# Interface swaps in an antibody Fv against a MIP18 family-like protein

The target was a bacterial MIP18 family-like domain-containing protein: MINTETVLKALEDVVDPELGYSVVELGLIYRVKVEGKRVEIDFTLTSFGCPLADLLTADIEAAVRSLHPAAEPVTTLVWDPPWGPERMNEEARLDLGYPV

The starting Fv, numbered sequentially along each chain (H: heavy, L: light, target residues unprefixed): VH: QVQLVQSGAEVKKPGSSVKVSCKASGGSIRTYQTHWVRQAPGQGLEWMGGILPLFGFADYNQRFKGRVTITADESTSTAYMELSSLRSEDTAVYYCARFEIRKLYPDSRDYWGQGTLVTVSS VL: DIVMTQTPLSLSVTPGQPASISCRSSQSVEFSPGNNYLHWYLQKPGQSPQLLIYFASNRASGVPDRFSGSGSGTDFTLKISRVEAEDVGVYYCMQILYYPFTFGQGTKLEIK

Predicted structure:
Amino acid sequence: MINTETVLKALEDVVDPELGYSVVELGLIYRVKVEGKRVEIDFTLTSFGCPLADLLTADIEAAVRSLHPAAEPVTTLVWDPPWGPERMNEEARLDLGYPV
Amino acid sequence: QVQLVQSGAEVKKPGSSVKVSCKASGGSIRTYQTHWVRQAPGQGLEWMGGILPLFGFADYNQRFKGRVTITADESTSTAYMELSSLRSEDTAVYYCARFEIRKLYPDSRDYWGQGTLVTVSS
Amino acid sequence: DIVMTQTPLSLSVTPGQPASISCRSSQSVEFSPGNNYLHWYLQKPGQSPQLLIYFASNRASGVPDRFSGSGSGTDFTLKISRVEAEDVGVYYCMQILYYPFTFGQGTKLEIK
Repeated sequence: MINTETVLKALEDVVDPELGYSVVELGLIYRVKVEGKRVEIDFTLTSFGCPLADLLTADIEAAVRSLHPAAEPVTTLVWDPPWGPERMNEEARLDLGYPV
Repeated sequence: QVQLVQSGAEVKKPGSSVKVSCKASGGSIRTYQTHWVRQAPGQGLEWMGGILPLFGFADYNQRFKGRVTITADESTSTAYMELSSLRSEDTAVYYCARFEIRKLYPDSRDYWGQGTLVTVSS
Repeated sequence: DIVMTQTPLSLSVTPGQPASISCRSSQSVEFSPGNNYLHWYLQKPGQSPQLLIYFASNRASGVPDRFSGSGSGTDFTLKISRVEAEDVGVYYCMQILYYPFTFGQGTKLEIK
């Protein structure tokens, strides 16, 4: 079943290879909207010059398709609001050296 | 193994600025924080701030009230700390350090530069 | 700022004897039960600081097993079961849970 919860769960397997944390743990997923088989995802990167945009886009779309063969992911890279460390979950943030 | 090599000792006048470099060999600086810690003669350690180059910004100890600027250049694997409006009480050894202490990566260790003596004489 | 208070500030130990250093924080440095964001460092004469103990109780790579750390919340202890001549220096605790990161005042260990 495709809904916001199952999409976010699938995205926990999409890992930033430079940091070793998932896109969910890093707070990179800004919006998930599910309309039947269409899954809209707005995501960002930790900095504007990050070379991983295409890799993460592909991995996000693959994770959505893993939920159902008919799933249609629509990803959009967004920059507003800018990402900051406060968007990470607390354990990832502390493990990267950013205190509470 | 990573080595941190700092620029040489400096003698400065009050009111001037100093910029200390910290070059990392044996690895990228991109995904690790580089921290700056100073030690006045006969005194303890004081954290000044740090940078994670991947994120593109630094965090500072507010005790320095905007006198500190920390930057990094990934192409040369070098971090920098600039302290402006120098005072005699800024005379200290300035260390850079990389703390590789993470639960995700269990082989925890740290790396410290050799220290840079900055003397501010009035 | 979190104040880190070490006791004693100085100790002189006969080789082969134990030593114990206390560190107290002005606020808890525990995040989630069992996760204490406190490290211990040794600065040997003329050297940069080096990590001894991380997260209160874990020995860093290459640190002899005569060093151990314990404690939680606000009260922490570093123990050396049998002091050796190479253990001379100044010991610091450091908290990394709140900005600014803060160190204790240091404990100077000397050999009698």

All structures and outcomes here were computed, and none was confirmed by experiment.

## D to Y at position H:59 and F to H at position L:31

H:D59, in CDR-H2, only grazed Y98, while L:F31, in CDR-L1, lay against E90, L94 and V100. Next to the parent sequence, the variant with both swaps was predicted to bind worse.

The tyrosine settled against Y98, and the histidine hydrogen-bonded to E90 and stayed on L94. However, the histidine no longer reached V100, and H:R30 lost its packing against E18. Those losses may have outweighed the gains, though neither swap could be blamed alone. Both were dropped.

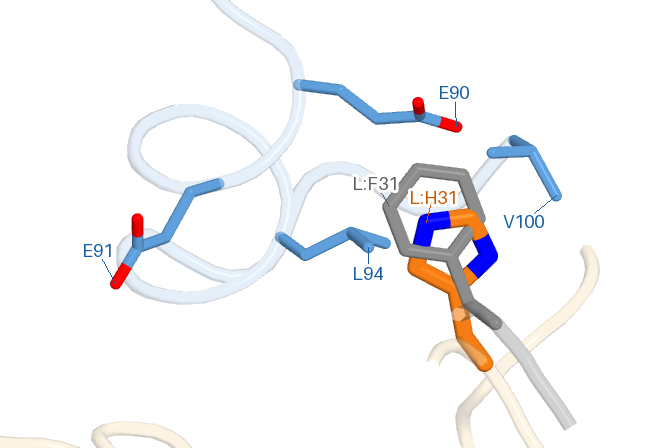
F to H at position L:31, with the old side chain in gray, the new one in orange, and target residues E90, E91, L94 and V100 in blue. These views use one predicted model apiece and draw its polar contacts as dashes; the discussion ignores those that don't recur across predictions.

## D to I at position H:59

This swap replaced only the aspartate at the edge of Y98. When isoleucine was introduced, the modelled complex was weaker, and the parent sequence stood.

The variant could not be placed reliably on the target, so contacts offered no explanation. Both replacements of H:D59 had now accompanied a loss, suggesting that its charge or small size was useful.

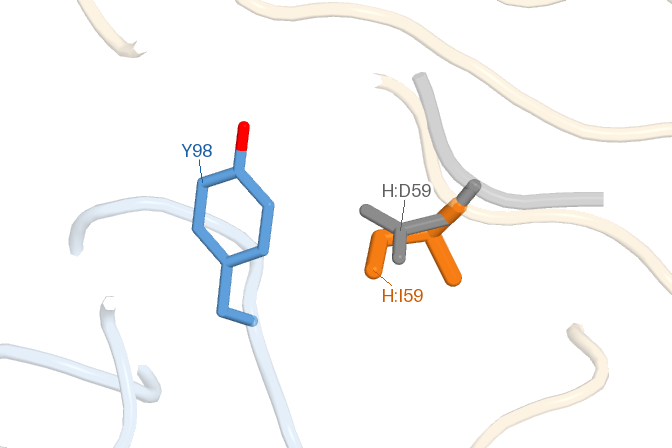
D to I at position H:59, shown with target residue Y98.

## L to D at position H:54

H:L54, in CDR-H2, rested its side chain on L19 and hydrogen-bonded through its backbone to S47. The binder bearing aspartate was predicted to engage the target far less tightly than the parent sequence did, so leucine stayed.

No dependable structure emerged. The likely cost was burying a carboxylate beside the hydrophobic L19, where it would shed water with little in return.

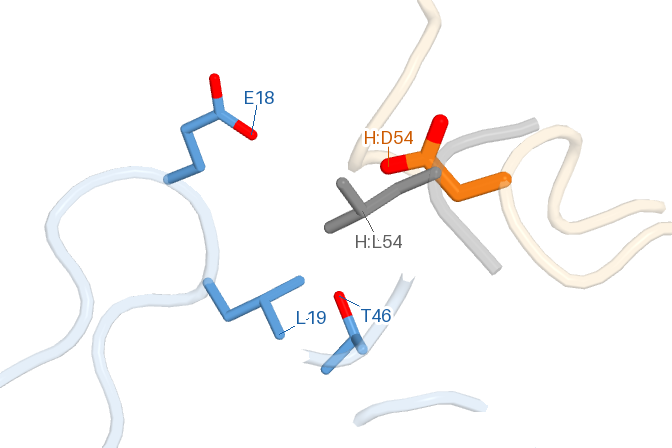
L to D at position H:54, shown with target residues E18, L19 and T46.

## Q to K at position H:33

H:Q33, in CDR-H1, hydrogen-bonded to the backbone of L96 and G97 and lay along G97 and Y98. Compared with the parent sequence, the lysine variant was predicted to bind better, and it became the new parent.

Lysine kept the packing and the G97 bond but gave up the L96 bond, while H:F55 came off P85. The gain therefore did not show up as added contacts. A target helix ends about here, and an ammonium group may have suited the exposed carbonyls typical of a helix C-terminus.

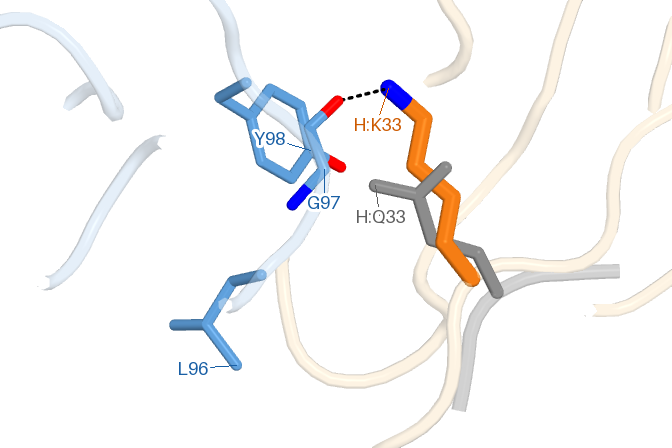
Q to K at position H:33, shown with target residues L96, G97 and Y98.

## K to D at position H:33

This swap reversed the charge of H:K33, which bonded to the G97 backbone and leaned on Y98. With aspartate in place, the computed complex was far weaker, and lysine was retained.

The pose was too uncertain to interpret. Still, glutamine and lysine can both donate a hydrogen bond to a carbonyl, whereas the shorter, negative aspartate cannot. A site preferring a long, ideally positive donor would fit all three residues.

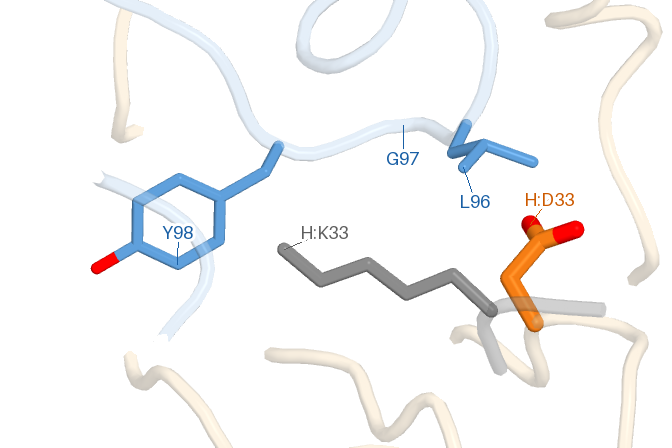
K to D at position H:33, shown with target residues L96, G97 and Y98.

## F to M at position H:55

H:F55, in CDR-H2, sat in a largely hydrophobic patch formed by L19, T46, W83, M88 and Y98. The binder carrying methionine was expected to hold the target less tightly than the parent sequence did, and it was set aside.

Methionine reached only W83 and Y98. Hydrophobicity alone was apparently not enough, as a thin, flexible chain could not span the patch as the ring had.

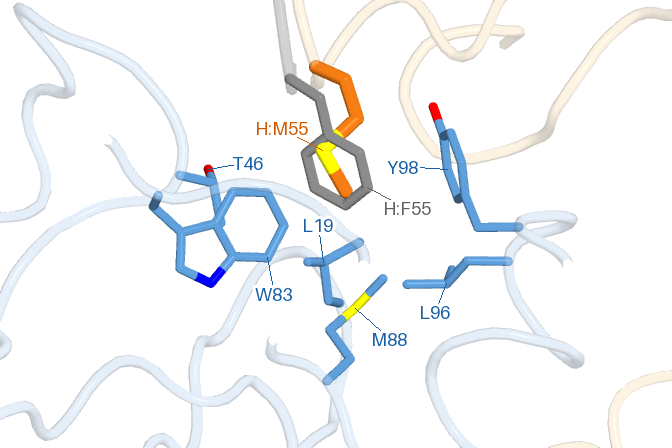
F to M at position H:55, shown with target residues L19, T46, W83, M88, L96 and Y98.

## Y to W at position L:37

L:Y37, in CDR-L1, leaned against L94 on a target helix. Next to the parent sequence, the tryptophan variant was predicted to bind about equally well, and tyrosine stayed.

The indole met the same leucine and nothing more, so either aromatic ring seemed sufficient to cover it.

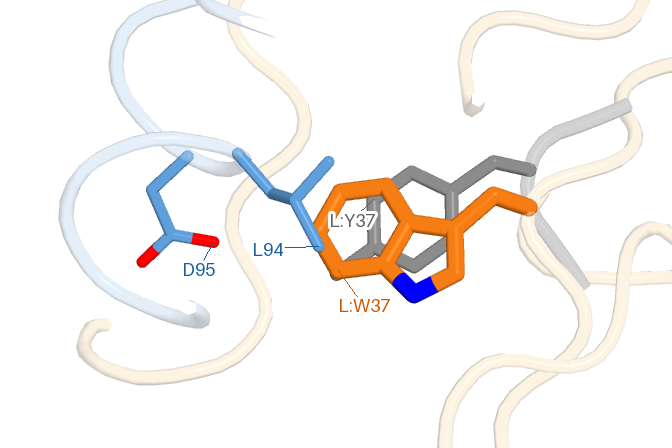
Y to W at position L:37, shown with target residues L94 and D95.

## F to W at position L:101

L:F101, in CDR-L3, lay against P99. When tryptophan was introduced, the modelled complex was weaker, and the swap was dropped.

The larger ring touched G97 instead of P99, and the backbone of H:K103 lost its hydrogen bond to D95. The extra bulk may have nudged this stretch of the target out of register.

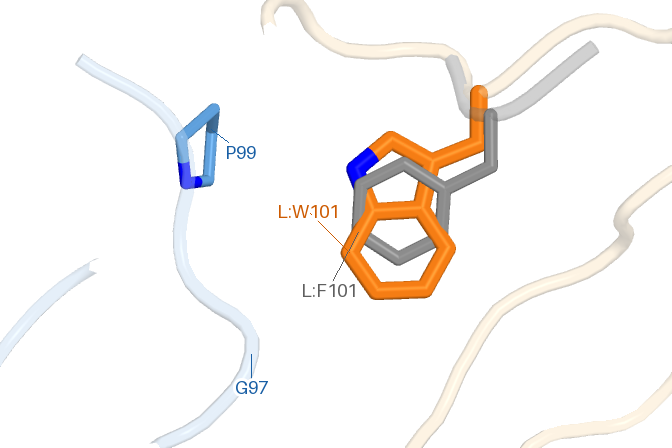
F to W at position L:101, shown with target residues G97 and P99.

## R to D at position H:102 and Y to H at position L:98

H:R102, in CDR-H3, ran alongside D95 and L96, and L:Y98, in CDR-L3, covered V100. The binder bearing both swaps was predicted to engage the target less tightly than the parent sequence did, so neither was kept.

The new aspartate sat close to the equally negative D95, and the H:K103 backbone bond to D95 disappeared. Histidine left V100 and merely brushed P99, while H:F55 regained P85. Charge repulsion was a plausible cause, although the pairing left its share uncertain.

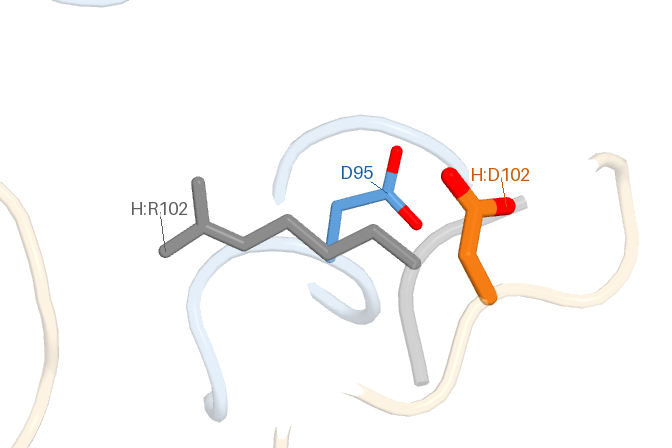
R to D at position H:102, shown with target residue D95 and the old binder laid onto the new pose.

## T to F at position H:31 and I to M at position L:96

H:T31, in CDR-H1, nestled against E18 and L19, whereas L:I96, in CDR-L3, only skimmed L94 and P99. Relative to the parent sequence, this variant was predicted to bind far worse, and it was discarded.

Phenylalanine still met E18 and L19, and methionine remained marginal at L94. But H:R30 lost both its salt bridge and its packing with E18, and H:F55 lost L19 while picking up P85. The ring may have crowded its neighbours off this loop, though it was not tested alone.

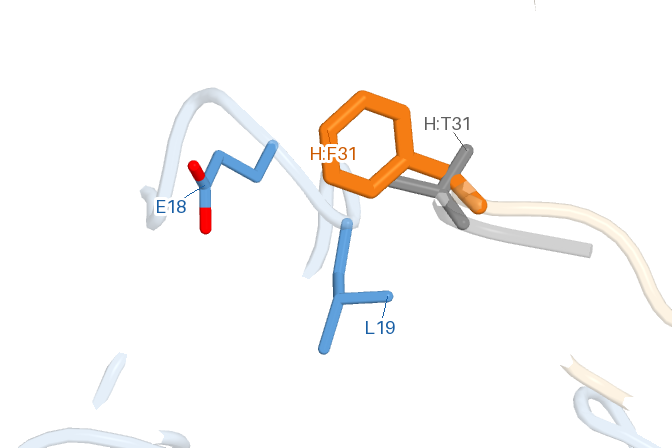
T to F at position H:31, shown with target residues E18 and L19.

## L to R at position H:104 and Y to L at position L:98

H:L104, in CDR-H3, touched G20 and Y21 and bonded through its backbone to D95, while L:Y98 lay on V100. With both swaps introduced, the computed complex was tighter, and this variant became the parent sequence.

Arginine stayed on Y21, hydrogen-bonded to the G20 backbone and formed salt bridges with E25 and E91. The new leucine only grazed P99. Elsewhere, L:S32 and L:Y37 gained hydrogen bonds to E90, and L:L97 came off L94. Pairing a long cation with the glutamates was the most plausible benefit, but no variant separated the swaps.

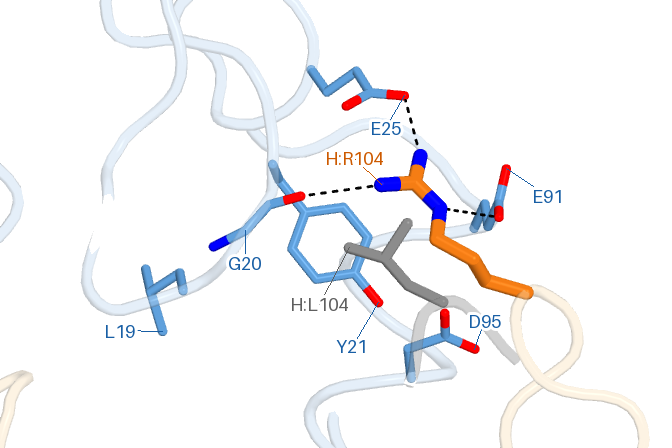
L to R at position H:104, shown with target residues L19, G20, Y21, E25, E91 and D95.

## F to I at position H:55 and L to F at position L:98

H:F55 still spanned L19, T46, W83, M88 and Y98, and L:L98 sat at the fringe of P99. The binder with both swaps was expected to grip the target far less tightly than the parent sequence did, and it went no further.

Isoleucine, like methionine earlier, retained only W83 and Y98, and H:T31 lost L19. The new phenylalanine at L:98 did reach V100. Given the methionine result, the underfilled patch at H:55 was the likelier culprit.

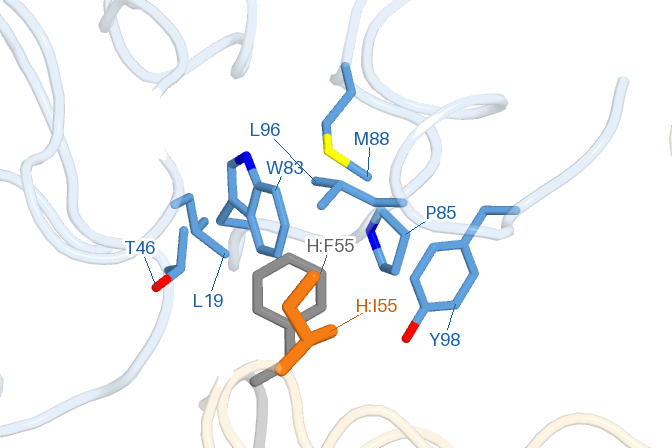
F to I at position H:55, shown with target residues L19, T46, W83, P85, M88, L96 and Y98.

## F to P at position L:101

Here proline replaced the phenylalanine that rested on P99. Next to the parent sequence, this variant was predicted to bind better, and it was carried forward.

Proline kept the P99 contact. L:F31 and L:L97 closed onto L94 and H:K103 onto E91, although L:F31 left V100 and the E90 bonds from L:S32 and L:Y37 were lost. Together with the tryptophan result, this suggested that a compact residue let the target helix seat more snugly. Proline may also have stiffened the loop.

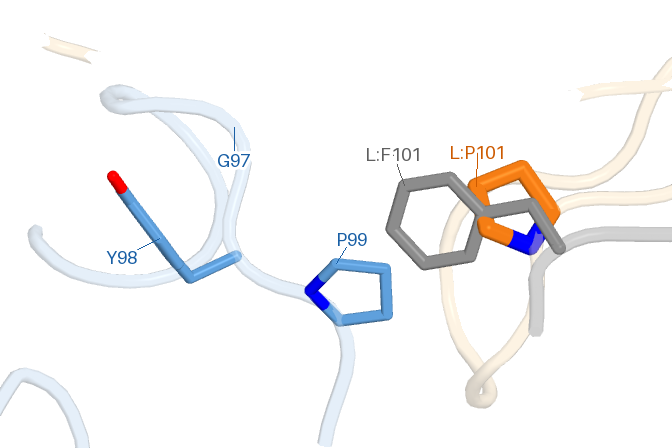
F to P at position L:101, shown with target residues G97, Y98 and P99.

## L to Y at position L:97

L:L97, in CDR-L3, touched L94 and V100 and shared a backbone-to-backbone hydrogen bond with V100. When tyrosine was introduced, the modelled complex was about as tight as before, so leucine remained.

Tyrosine preserved all these contacts, while H:R104 lost its salt bridge to E91. The tolerance probably arose because either side chain could supply the packing, leaving the main chain to make the bond.

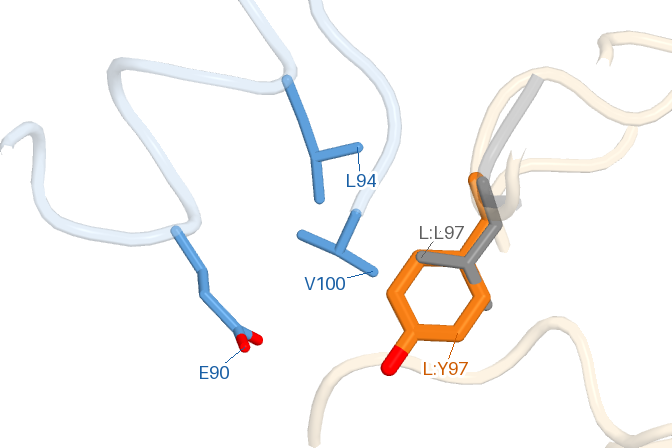
L to Y at position L:97, shown with target residues E90, L94 and V100.

## Y to L at position H:105

H:Y105, in CDR-H3, made only glancing contact with G20. The binder bearing leucine was predicted to engage the target about as tightly as the parent sequence did, and the swap was not adopted.

Leucine found no consistent partner, as might be expected at a peripheral position. The salt bridge from H:R104 to E91 again disappeared without evident cost.

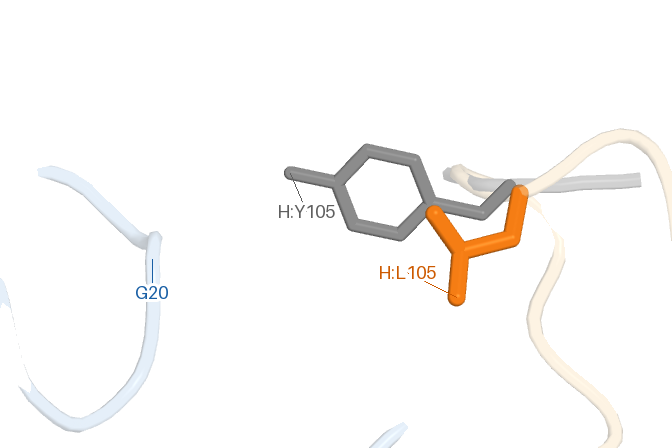
Y to L at position H:105, shown with target residue G20.

## The final design and the target's preferences

The best design combined Q to K at position H:33, L to R at position H:104, Y to L at position L:98 and F to P at position L:101. Its interface was modelled with confidence, and it was predicted to bind far better than the starting Fv.

Final sequence: VH: QVQLVQSGAEVKKPGSSVKVSCKASGGSIRTYKTHWVRQAPGQGLEWMGGILPLFGFADYNQRFKGRVTITADESTSTAYMELSSLRSEDTAVYYCARFEIRKRYPDSRDYWGQGTLVTVSS VL: DIVMTQTPLSLSVTPGQPASISCRSSQSVEFSPGNNYLHWYLQKPGQSPQLLIYFASNRASGVPDRFSGSGSGTDFTLKISRVEAEDVGVYYCMQILLYPPTFGQGTKLEIK

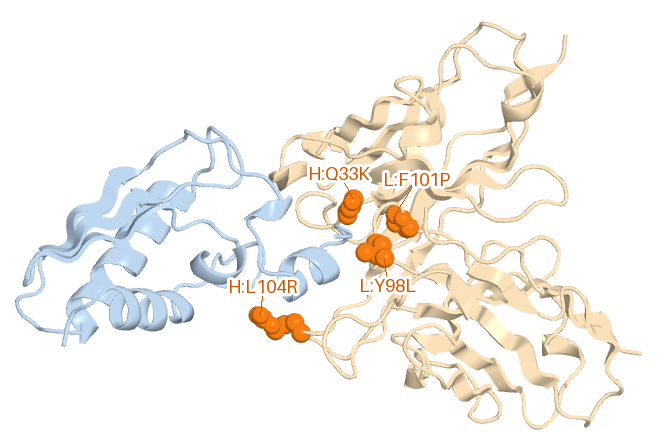
The whole final complex, with the target in pale blue, the binder in pale orange and the side chains that differ from the start as orange spheres.

The predictions favored a hydrophobic centre in CDR-H2, with leucine at H:54 against L19 and phenylalanine at H:55 reaching from L19 to W83 and Y98. Around it they favored long, positive side chains: lysine at H:33 for the G97 backbone and, on the evidence of paired swaps, arginine at H:102 beside D95 and at H:104 near E25 and E91. On the light chain, they favored nonpolar cover for L94, P99 and V100, with a compact proline at L:101. Larger rings at L:37 and L:97 were tolerated but added nothing.

They disfavored aspartate at H:33, H:54 and probably H:102, non-aromatic replacements at H:55, hydrophobic replacements for H:D59, and extra bulk at L:101 and possibly H:31.